User: The target is the core-binding domain of tyrosine recombinase XerD from Listeria monocytogenes serotype 4b.

Target: MNDLIEDFLHFLIVERGLSANTIKAYERDLRYFVSYMDVAKGLTDPNTLERSDIVGFMAFARQEGKSARSVARYIASLRSFFHYLM

Starting nanobody, numbered sequentially: EVQLVESGGGVVQPGRSLRLSCAASGFTISNYFMHWVRQAPGKGLEWIGNILAAGITYYNPSLKSLVTISRDDSTNTLYLQMNSLRAEDTAIYYCARSIFPAGARSPLSAIDYWGKGTLVTVSS

Backbone model:
Amino acid sequence: MNDLIEDFLHFLIVERGLSANTIKAYERDLRYFVSYMDVAKGLTDPNTLERSDIVGFMAFARQEGKSARSVARYIASLRSFFHYLM
Amino acid sequence: EVQLVESGGGVVQPGRSLRLSCAASGFTISNYFMHWVRQAPGKGLEWIGNILAAGITYYNPSLKSLVTISRDDSTNTLYLQMNSLRAEDTAIYYCARSIFPAGARSPLSAIDYWGKGTLVTVSS
């Protein structure tokens, strides 16, 4: 999945012209999610993601002390990323 | 002191089921990722699966239909249910704990405490 994040960030830079700060925010959020999936599931194929994986990530982030606002931002970043992958 | 003590191993016939237990002390298992890992004779470690703090379970795809991981938070105990056991399931079975260390790339690389293991021998 880290290779797909690089593709997505490159797409955002080249095709959407987003600011460096916005790209950095997407990268931080997406890499946090991928790190969770690596440790939780050993996931290498995004086609095996399930809705329960997103629920598990949200619960994990809250237990790590992330605010509800941060979790909402992670979910928004994930929606943009997975929309790109479609 | 963190301790993980596996039990329930032994000799079982092929086709039978077996439930392993892991008694944890020194920490609350519902706050961690708890794992089962096995090592067959002469082989490397094979991650079986885990149960996360939220109760979500993940399994090695090759074992997913054969195993179930659960826990009892009131007794601080982790379980592994194994069904339709085969000779290739002969292994030492380990209970393990992980946290979320930065840079870990797999469930195994995240483990910080291991049990001593319990031997399961599947033999007629």

Model: All structures and binding changes here are computed predictions, not laboratory measurements.

User: Is this binder improved by alanine 54 to threonine with alanine 102 to phenylalanine?

Model: It appears not; predicted binding worsens sharply. Ala54 in CDR2 grazes the target's Ala59 and Gln63, while Ala102 in CDR3 has no steady partner. The variant has no reliable pose, a result these sparse contacts don't explain.

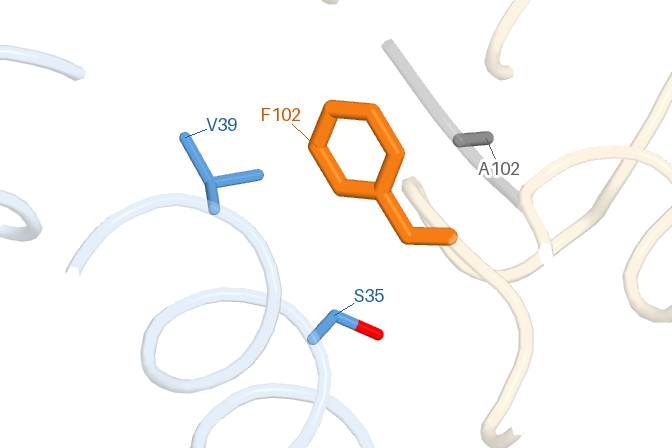
Alanine 102 (gray) to phenylalanine (orange), with target Ser35 and Val39 in blue. Dashes in these pictures mark polar contacts in a single prediction; the text follows the consensus of the predictions, so the two can differ.

User: Say whether leucine 52 to tyrosine, alanine 54 to asparagine and arginine 105 to asparagine raise binding.

Model: They don't; they lower predicted binding greatly, leaving no dependable pose. Leu52 in CDR2 rests against target Tyr36 and Ala40, where tyrosine may be too bulky. Binder Ala54 and Arg105 make only glancing contacts.

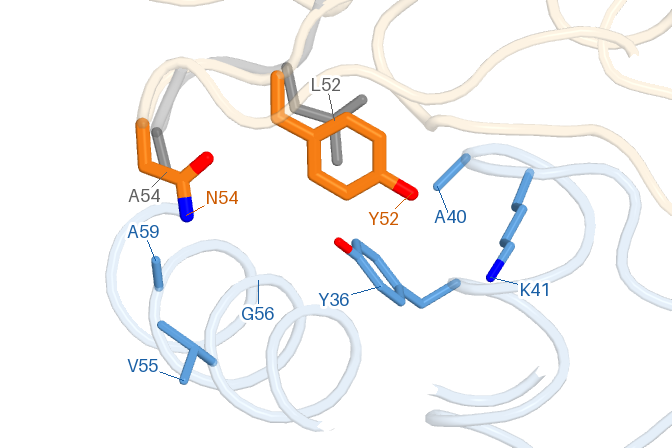
Leucine 52 to tyrosine and alanine 54 to asparagine, overlaid on the template's pose near target Tyr36, Ala40 and Ala59.

User: If we swap in isoleucine 99 to alanine and phenylalanine 100 to leucine, does the binder hold on any differently?

Model: Yes, it is predicted to hold on better, and this becomes the template. In CDR3, Leu100 keeps phenylalanine's largely hydrophobic site of target Tyr32, Ser35, Tyr36, Val39 and Phe60, while position 99 still brushes Val39. Binder Ser30 gains a backbone hydrogen bond to target Gln63, perhaps through a small repositioning.

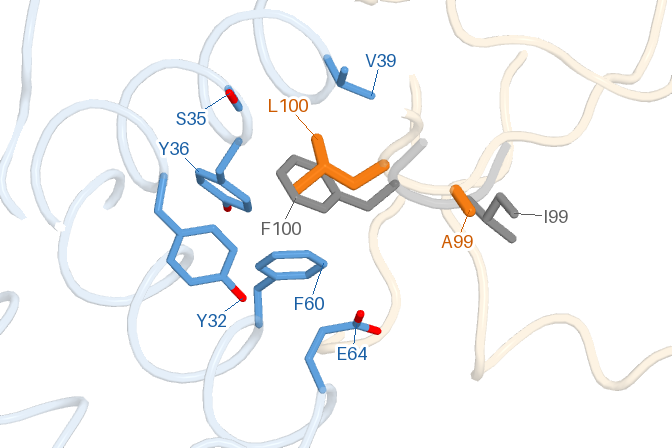
Phenylalanine 100 to leucine and isoleucine 99 to alanine, with target Tyr32, Tyr36, Val39 and Phe60.

User: Is the template improved by tyrosine 58 to serine with alanine 110 to tryptophan?

Model: It appears not; modelled binding is far worse, with no convincing pose. Tyr58 in CDR2 lies against target Ala40 and Lys41 and hydrogen-bonds to Asp53, a reach serine probably lacks. Tryptophan may also crowd target Val39, which Ala110 in CDR3 contacts.

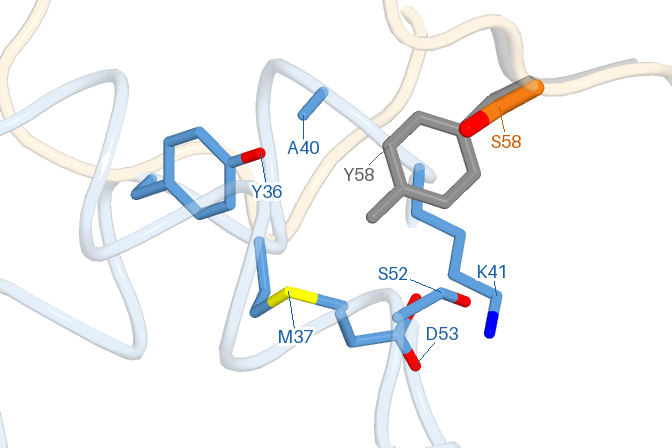
Tyrosine 58 to serine, overlaid on the template's pose near target Ala40, Lys41 and Asp53.

User: Say whether phenylalanine 33 to methionine with serine 106 to tyrosine raises binding.

Model: It doesn't; predicted binding falls steeply, and placement becomes uncertain. Phe33 in CDR1 covers target Tyr36, Val39, Ala40 and Phe60, a hydrophobic patch that may prefer a rigid ring to flexible methionine. Ser106 in CDR3 only skims target Asp38 and Val39, though added bulk could matter.

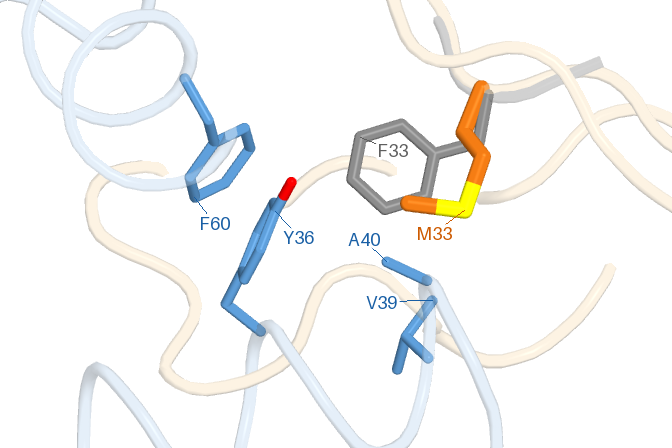
Phenylalanine 33 to methionine, overlaid on the template's pose near target Tyr36, Val39 and Phe60.

User: With phenylalanine 33 to isoleucine and arginine 105 to lysine, does the hold change?

Model: Yes, the binder is predicted to lose much of its hold, and no clear pose emerges. Branched isoleucine may fit Phe33's patch poorly despite being hydrophobic. In this template, Arg105 in CDR3 forms a salt bridge with target Asp38; lysine keeps the charge but changes the geometry.

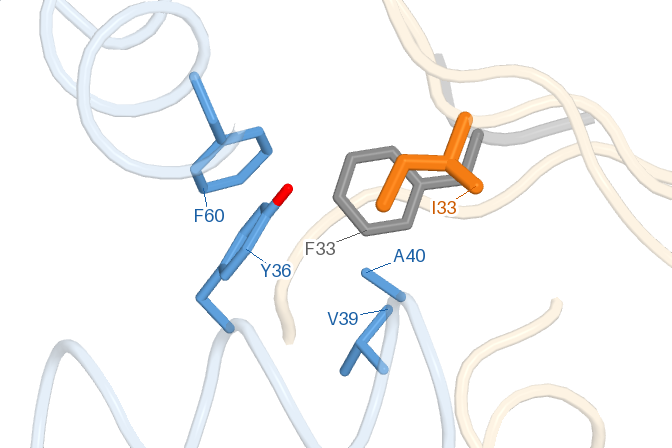
Phenylalanine 33 to isoleucine, with target Tyr36, Val39, Ala40 and Phe60.

User: Is the binder improved by phenylalanine 33 to arginine with alanine 110 to phenylalanine?

Model: It appears not; computed binding worsens greatly, without a trustworthy pose. Both original residues contact target Val39. Arginine would bring charge onto that nonpolar surface, and Phe110 may not fit.

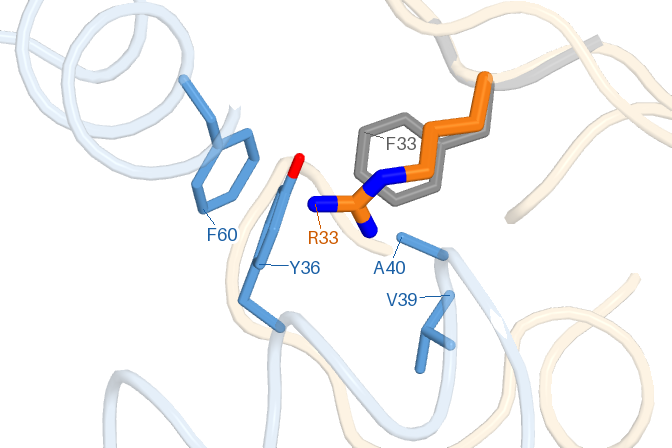
Phenylalanine 33 to arginine, overlaid on the template's pose near target Tyr36, Val39 and Phe60.

User: Say whether alanine 54 to threonine with leucine 100 to phenylalanine raises binding.

Model: It does in the prediction, and both join the template. Thr54 settles against target Ala59 and Phe60, plausibly filling space alanine leaves open. Phe100 keeps leucine's partners except Val39. Binder Ile56 gains contact with target Gly56, although the Ser30 hydrogen bond and Arg105 salt bridge disappear.

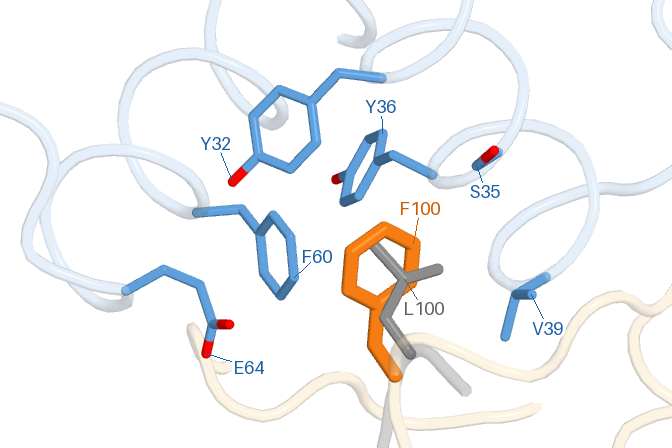
Leucine 100 to phenylalanine, with target Tyr32, Ser35, Tyr36 and Phe60.

User: If we swap in asparagine 50 to arginine, leucine 52 to valine and alanine 104 to threonine, does it hold differently?

Model: Yes, its predicted hold is far weaker, with no settled pose. Asn50 in CDR2 hydrogen-bonds to the backbone of target Ala40, which long arginine may overshoot, while valine may fall short of Leu52's partners. Ala104 in CDR3 only grazes target Asp38 and Val39.

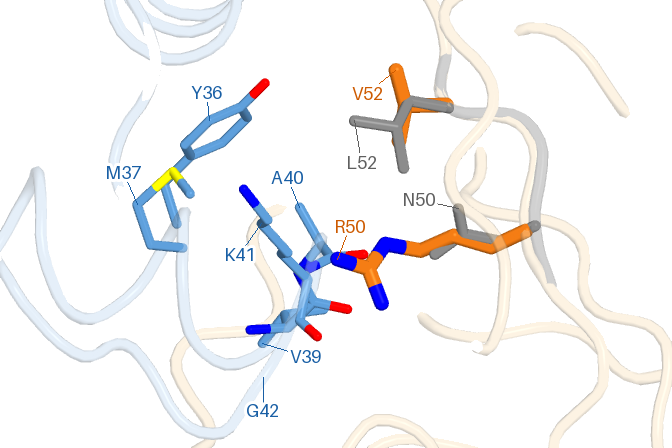
Asparagine 50 to arginine and leucine 52 to valine, overlaid on the template's pose near target Tyr36 and Ala40.

User: Is the template improved by phenylalanine 100 to leucine with serine 106 to arginine?

Model: It appears not; predicted binding drops sharply, and the pose is unreliable. Phe100 sits among the target's aromatic rings, while Ser106 brushes target Asp38, Val39 and Gly42. Leucine suits an earlier template, so the arginine or the changed surroundings may be responsible.

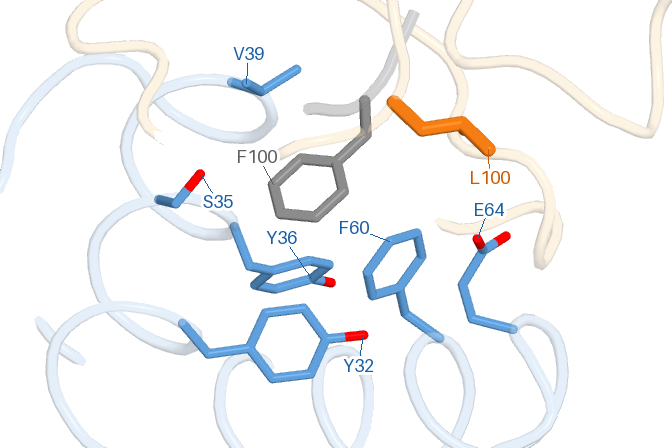
Phenylalanine 100 to leucine, with target Tyr32, Tyr36 and Phe60.

User: Say whether alanine 53 to phenylalanine with alanine 104 to glycine raises binding.

Model: It doesn't; expected binding is much lower, with no credible placement. Ala53 in CDR2 just reaches target Gln63, and Ala104 is similarly peripheral. These contacts explain little, though phenylalanine might clash and glycine might loosen CDR3.

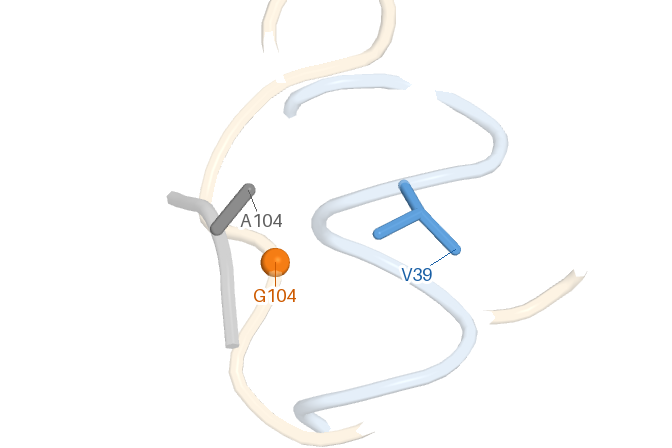
Alanine 104 to glycine, with target Val39.

User: With alanine 99 to arginine, proline 101 to valine and alanine 102 to phenylalanine, does the hold change?

Model: Yes, it holds on better in the prediction, and all three enter the template. Where Ala102 only skims target Val39, Phe102 lies against Arg31 and Ser35, and aromatic rings often pair well with arginine. Binder Val101 and Arg99 touch the target lightly, and Gly103 gains a backbone hydrogen bond to target Ser35. These gains seem to outweigh lost packing of Phe33 against target Tyr36 and Ala110 against target Val39. Both substitutions from the first variant are now present, suggesting that context matters.

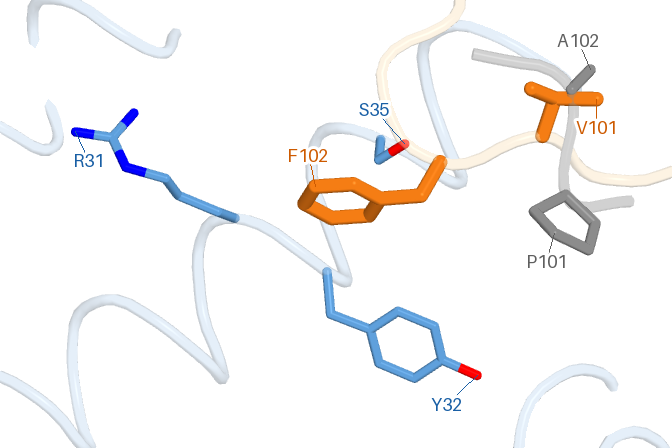
Alanine 102 to phenylalanine and proline 101 to valine, with the old binder overlaid on the new pose near target Arg31, Tyr32 and Ser35.

User: Is this binder improved by tyrosine 58 to arginine with valine 101 to isoleucine?

Model: It appears not; modelled binding worsens greatly, leaving the pose unresolved. The template's Tyr58 hydrogen-bonds to target Tyr36 and Asp53 and leans on Ala40 and Lys41. Arginine could pair with Asp53, but lacks the ring and might repel Lys41. The change at peripheral Val101 looks milder.

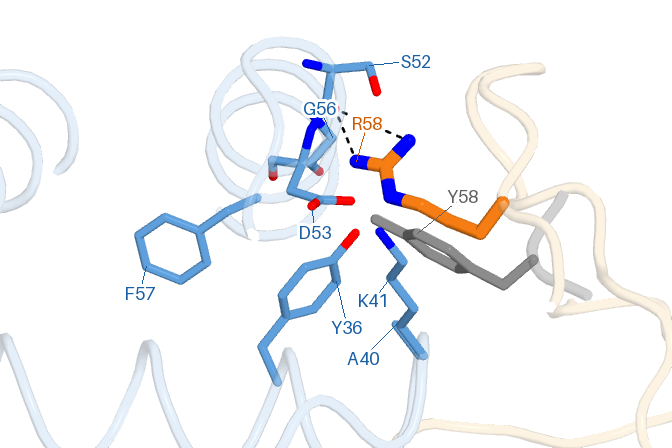
Tyrosine 58 to arginine, with target Tyr36, Lys41 and Asp53.

User: Say whether phenylalanine 33 to tryptophan with tyrosine 58 to glutamate raises binding.

Model: It doesn't; predicted binding plunges, and no firm pose remains. Tryptophan may be too large for Phe33's place against target Val39, Ala40 and Phe60. Glutamate would replace Tyr58's hydrogen-bond donor with a negative charge beside target Asp53.

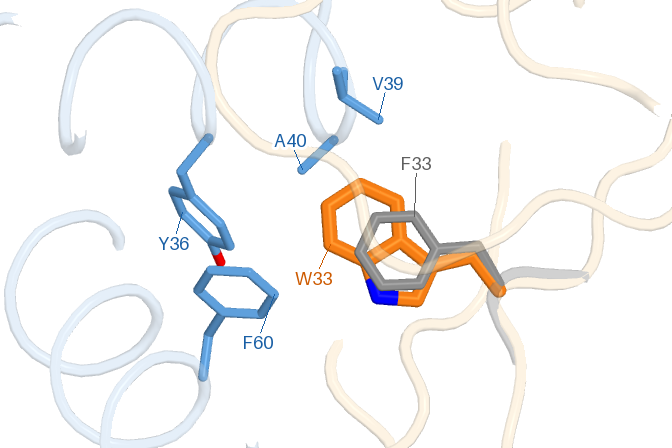
Phenylalanine 33 to tryptophan, overlaid on the template's pose near target Val39, Ala40 and Phe60.

User: If we swap in asparagine 50 to histidine, leucine 52 to phenylalanine and tyrosine 58 to phenylalanine, does it hold differently?

Model: Yes, it is expected to lose hold badly, with no reliable placement. All three original residues meet target Ala40. New rings at 50 and 52 may crowd it, and Phe58 lacks the hydroxyl for bonding to target Tyr36 and Asp53.

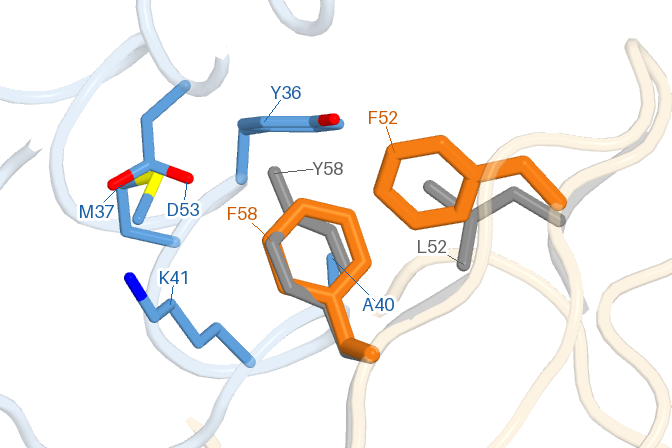
Tyrosine 58 and leucine 52 each to phenylalanine, overlaid on the template's pose near target Tyr36, Ala40 and Asp53.

User: Is the template improved by arginine 105 to asparagine with serine 106 to arginine?

Model: It appears not; predicted binding worsens. Arg105 again forms a salt bridge with target Asp38 in this template, whereas Asn105 hardly reaches it. Arg106, like serine, only brushes target Asp38 and Val39, so moving the charge along apparently fails to replace the bridge.

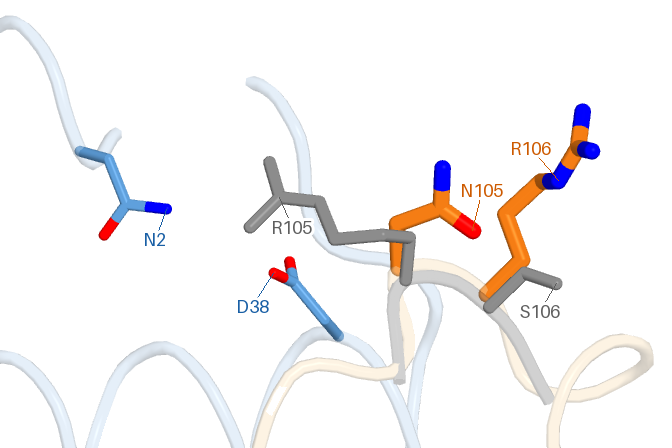
Serine 106 to arginine and arginine 105 to asparagine, with target Asn2 and Asp38.

User: Say whether isoleucine 56 to valine with tyrosine 58 to arginine raises binding.

Model: It doesn't; computed binding is far lower, and the pose is uncertain. Ile56 in CDR2 covers target Gly56, which shorter valine may reach less well. Losing Tyr58's ring and hydrogen bonds is the likelier cause, since every variant replacing it fares poorly.

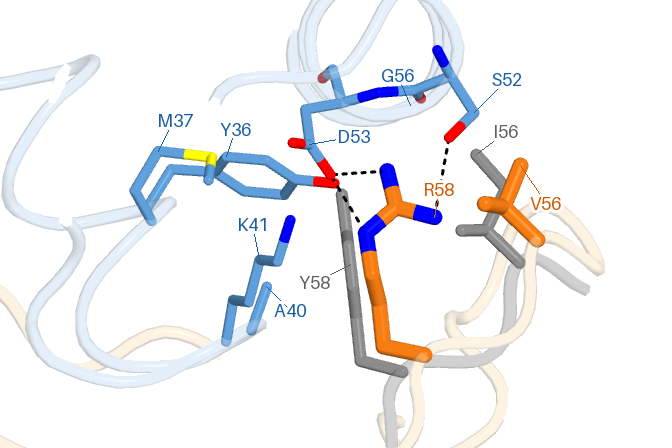
Tyrosine 58 to arginine and isoleucine 56 to valine, with target Tyr36, Asp53 and Gly56.

User: With tyrosine 58 to phenylalanine, phenylalanine 100 to serine and alanine 104 to tyrosine, does the hold change?

Model: Yes, the predicted hold weakens severely, with no dependable pose. Position 58 loses its hydroxyl, and small, polar Ser100 probably leaves the target's aromatic patch uncovered. Tyr104 adds bulk where alanine skims target Ser35, Asp38 and Val39.

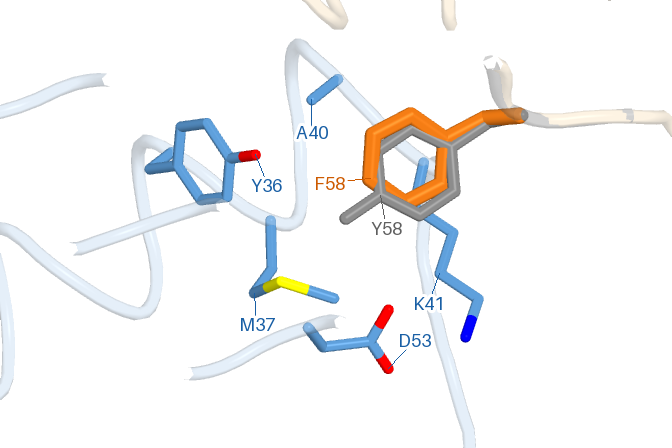
Tyrosine 58 to phenylalanine, overlaid on the template's pose near target Tyr36, Lys41 and Asp53.

User: Which design is best overall?

Model: The template carrying Thr54, Arg99, Val101 and Phe102 is predicted to bind far better than the start, with moderate confidence in its interface.

Its sequence is: EVQLVESGGGVVQPGRSLRLSCAASGFTISNYFMHWVRQAPGKGLEWIGNILATGITYYNPSLKSLVTISRDDSTNTLYLQMNSLRAEDTAIYYCARSRFVFGARSPLSAIDYWGKGTLVTVSS

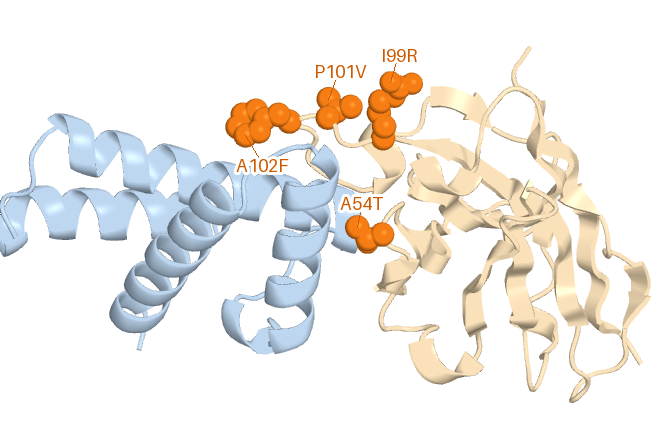
The final complex, with the target pale blue, the binder pale orange and side chains differing from the start as orange spheres.

User: What does this target want from a binder?

Model: The predictions favor well-fitted hydrophobic side chains over target Tyr32, Tyr36, Val39, Ala40 and Phe60: phenylalanine at binder position 33, leucine at 52 and phenylalanine at 100, where leucine also serves in one context. They favor polar anchors around that patch, with Tyr58 bonding to target Tyr36 and Asp53, Asn50 to the backbone of target Ala40, and Arg105 to target Asp38. At the edges, Thr54, Ile56 and Phe102 extend packing to target Ala59, Gly56 and Arg31, respectively.

Because substitutions always come in groups here, each individual preference is an inference. Still, the predictions argue against replacing binder Phe33 or Tyr58, resizing 50 or 52, putting large rings at 53 or 110, making 100 small and polar, or moving the positive charge off 105.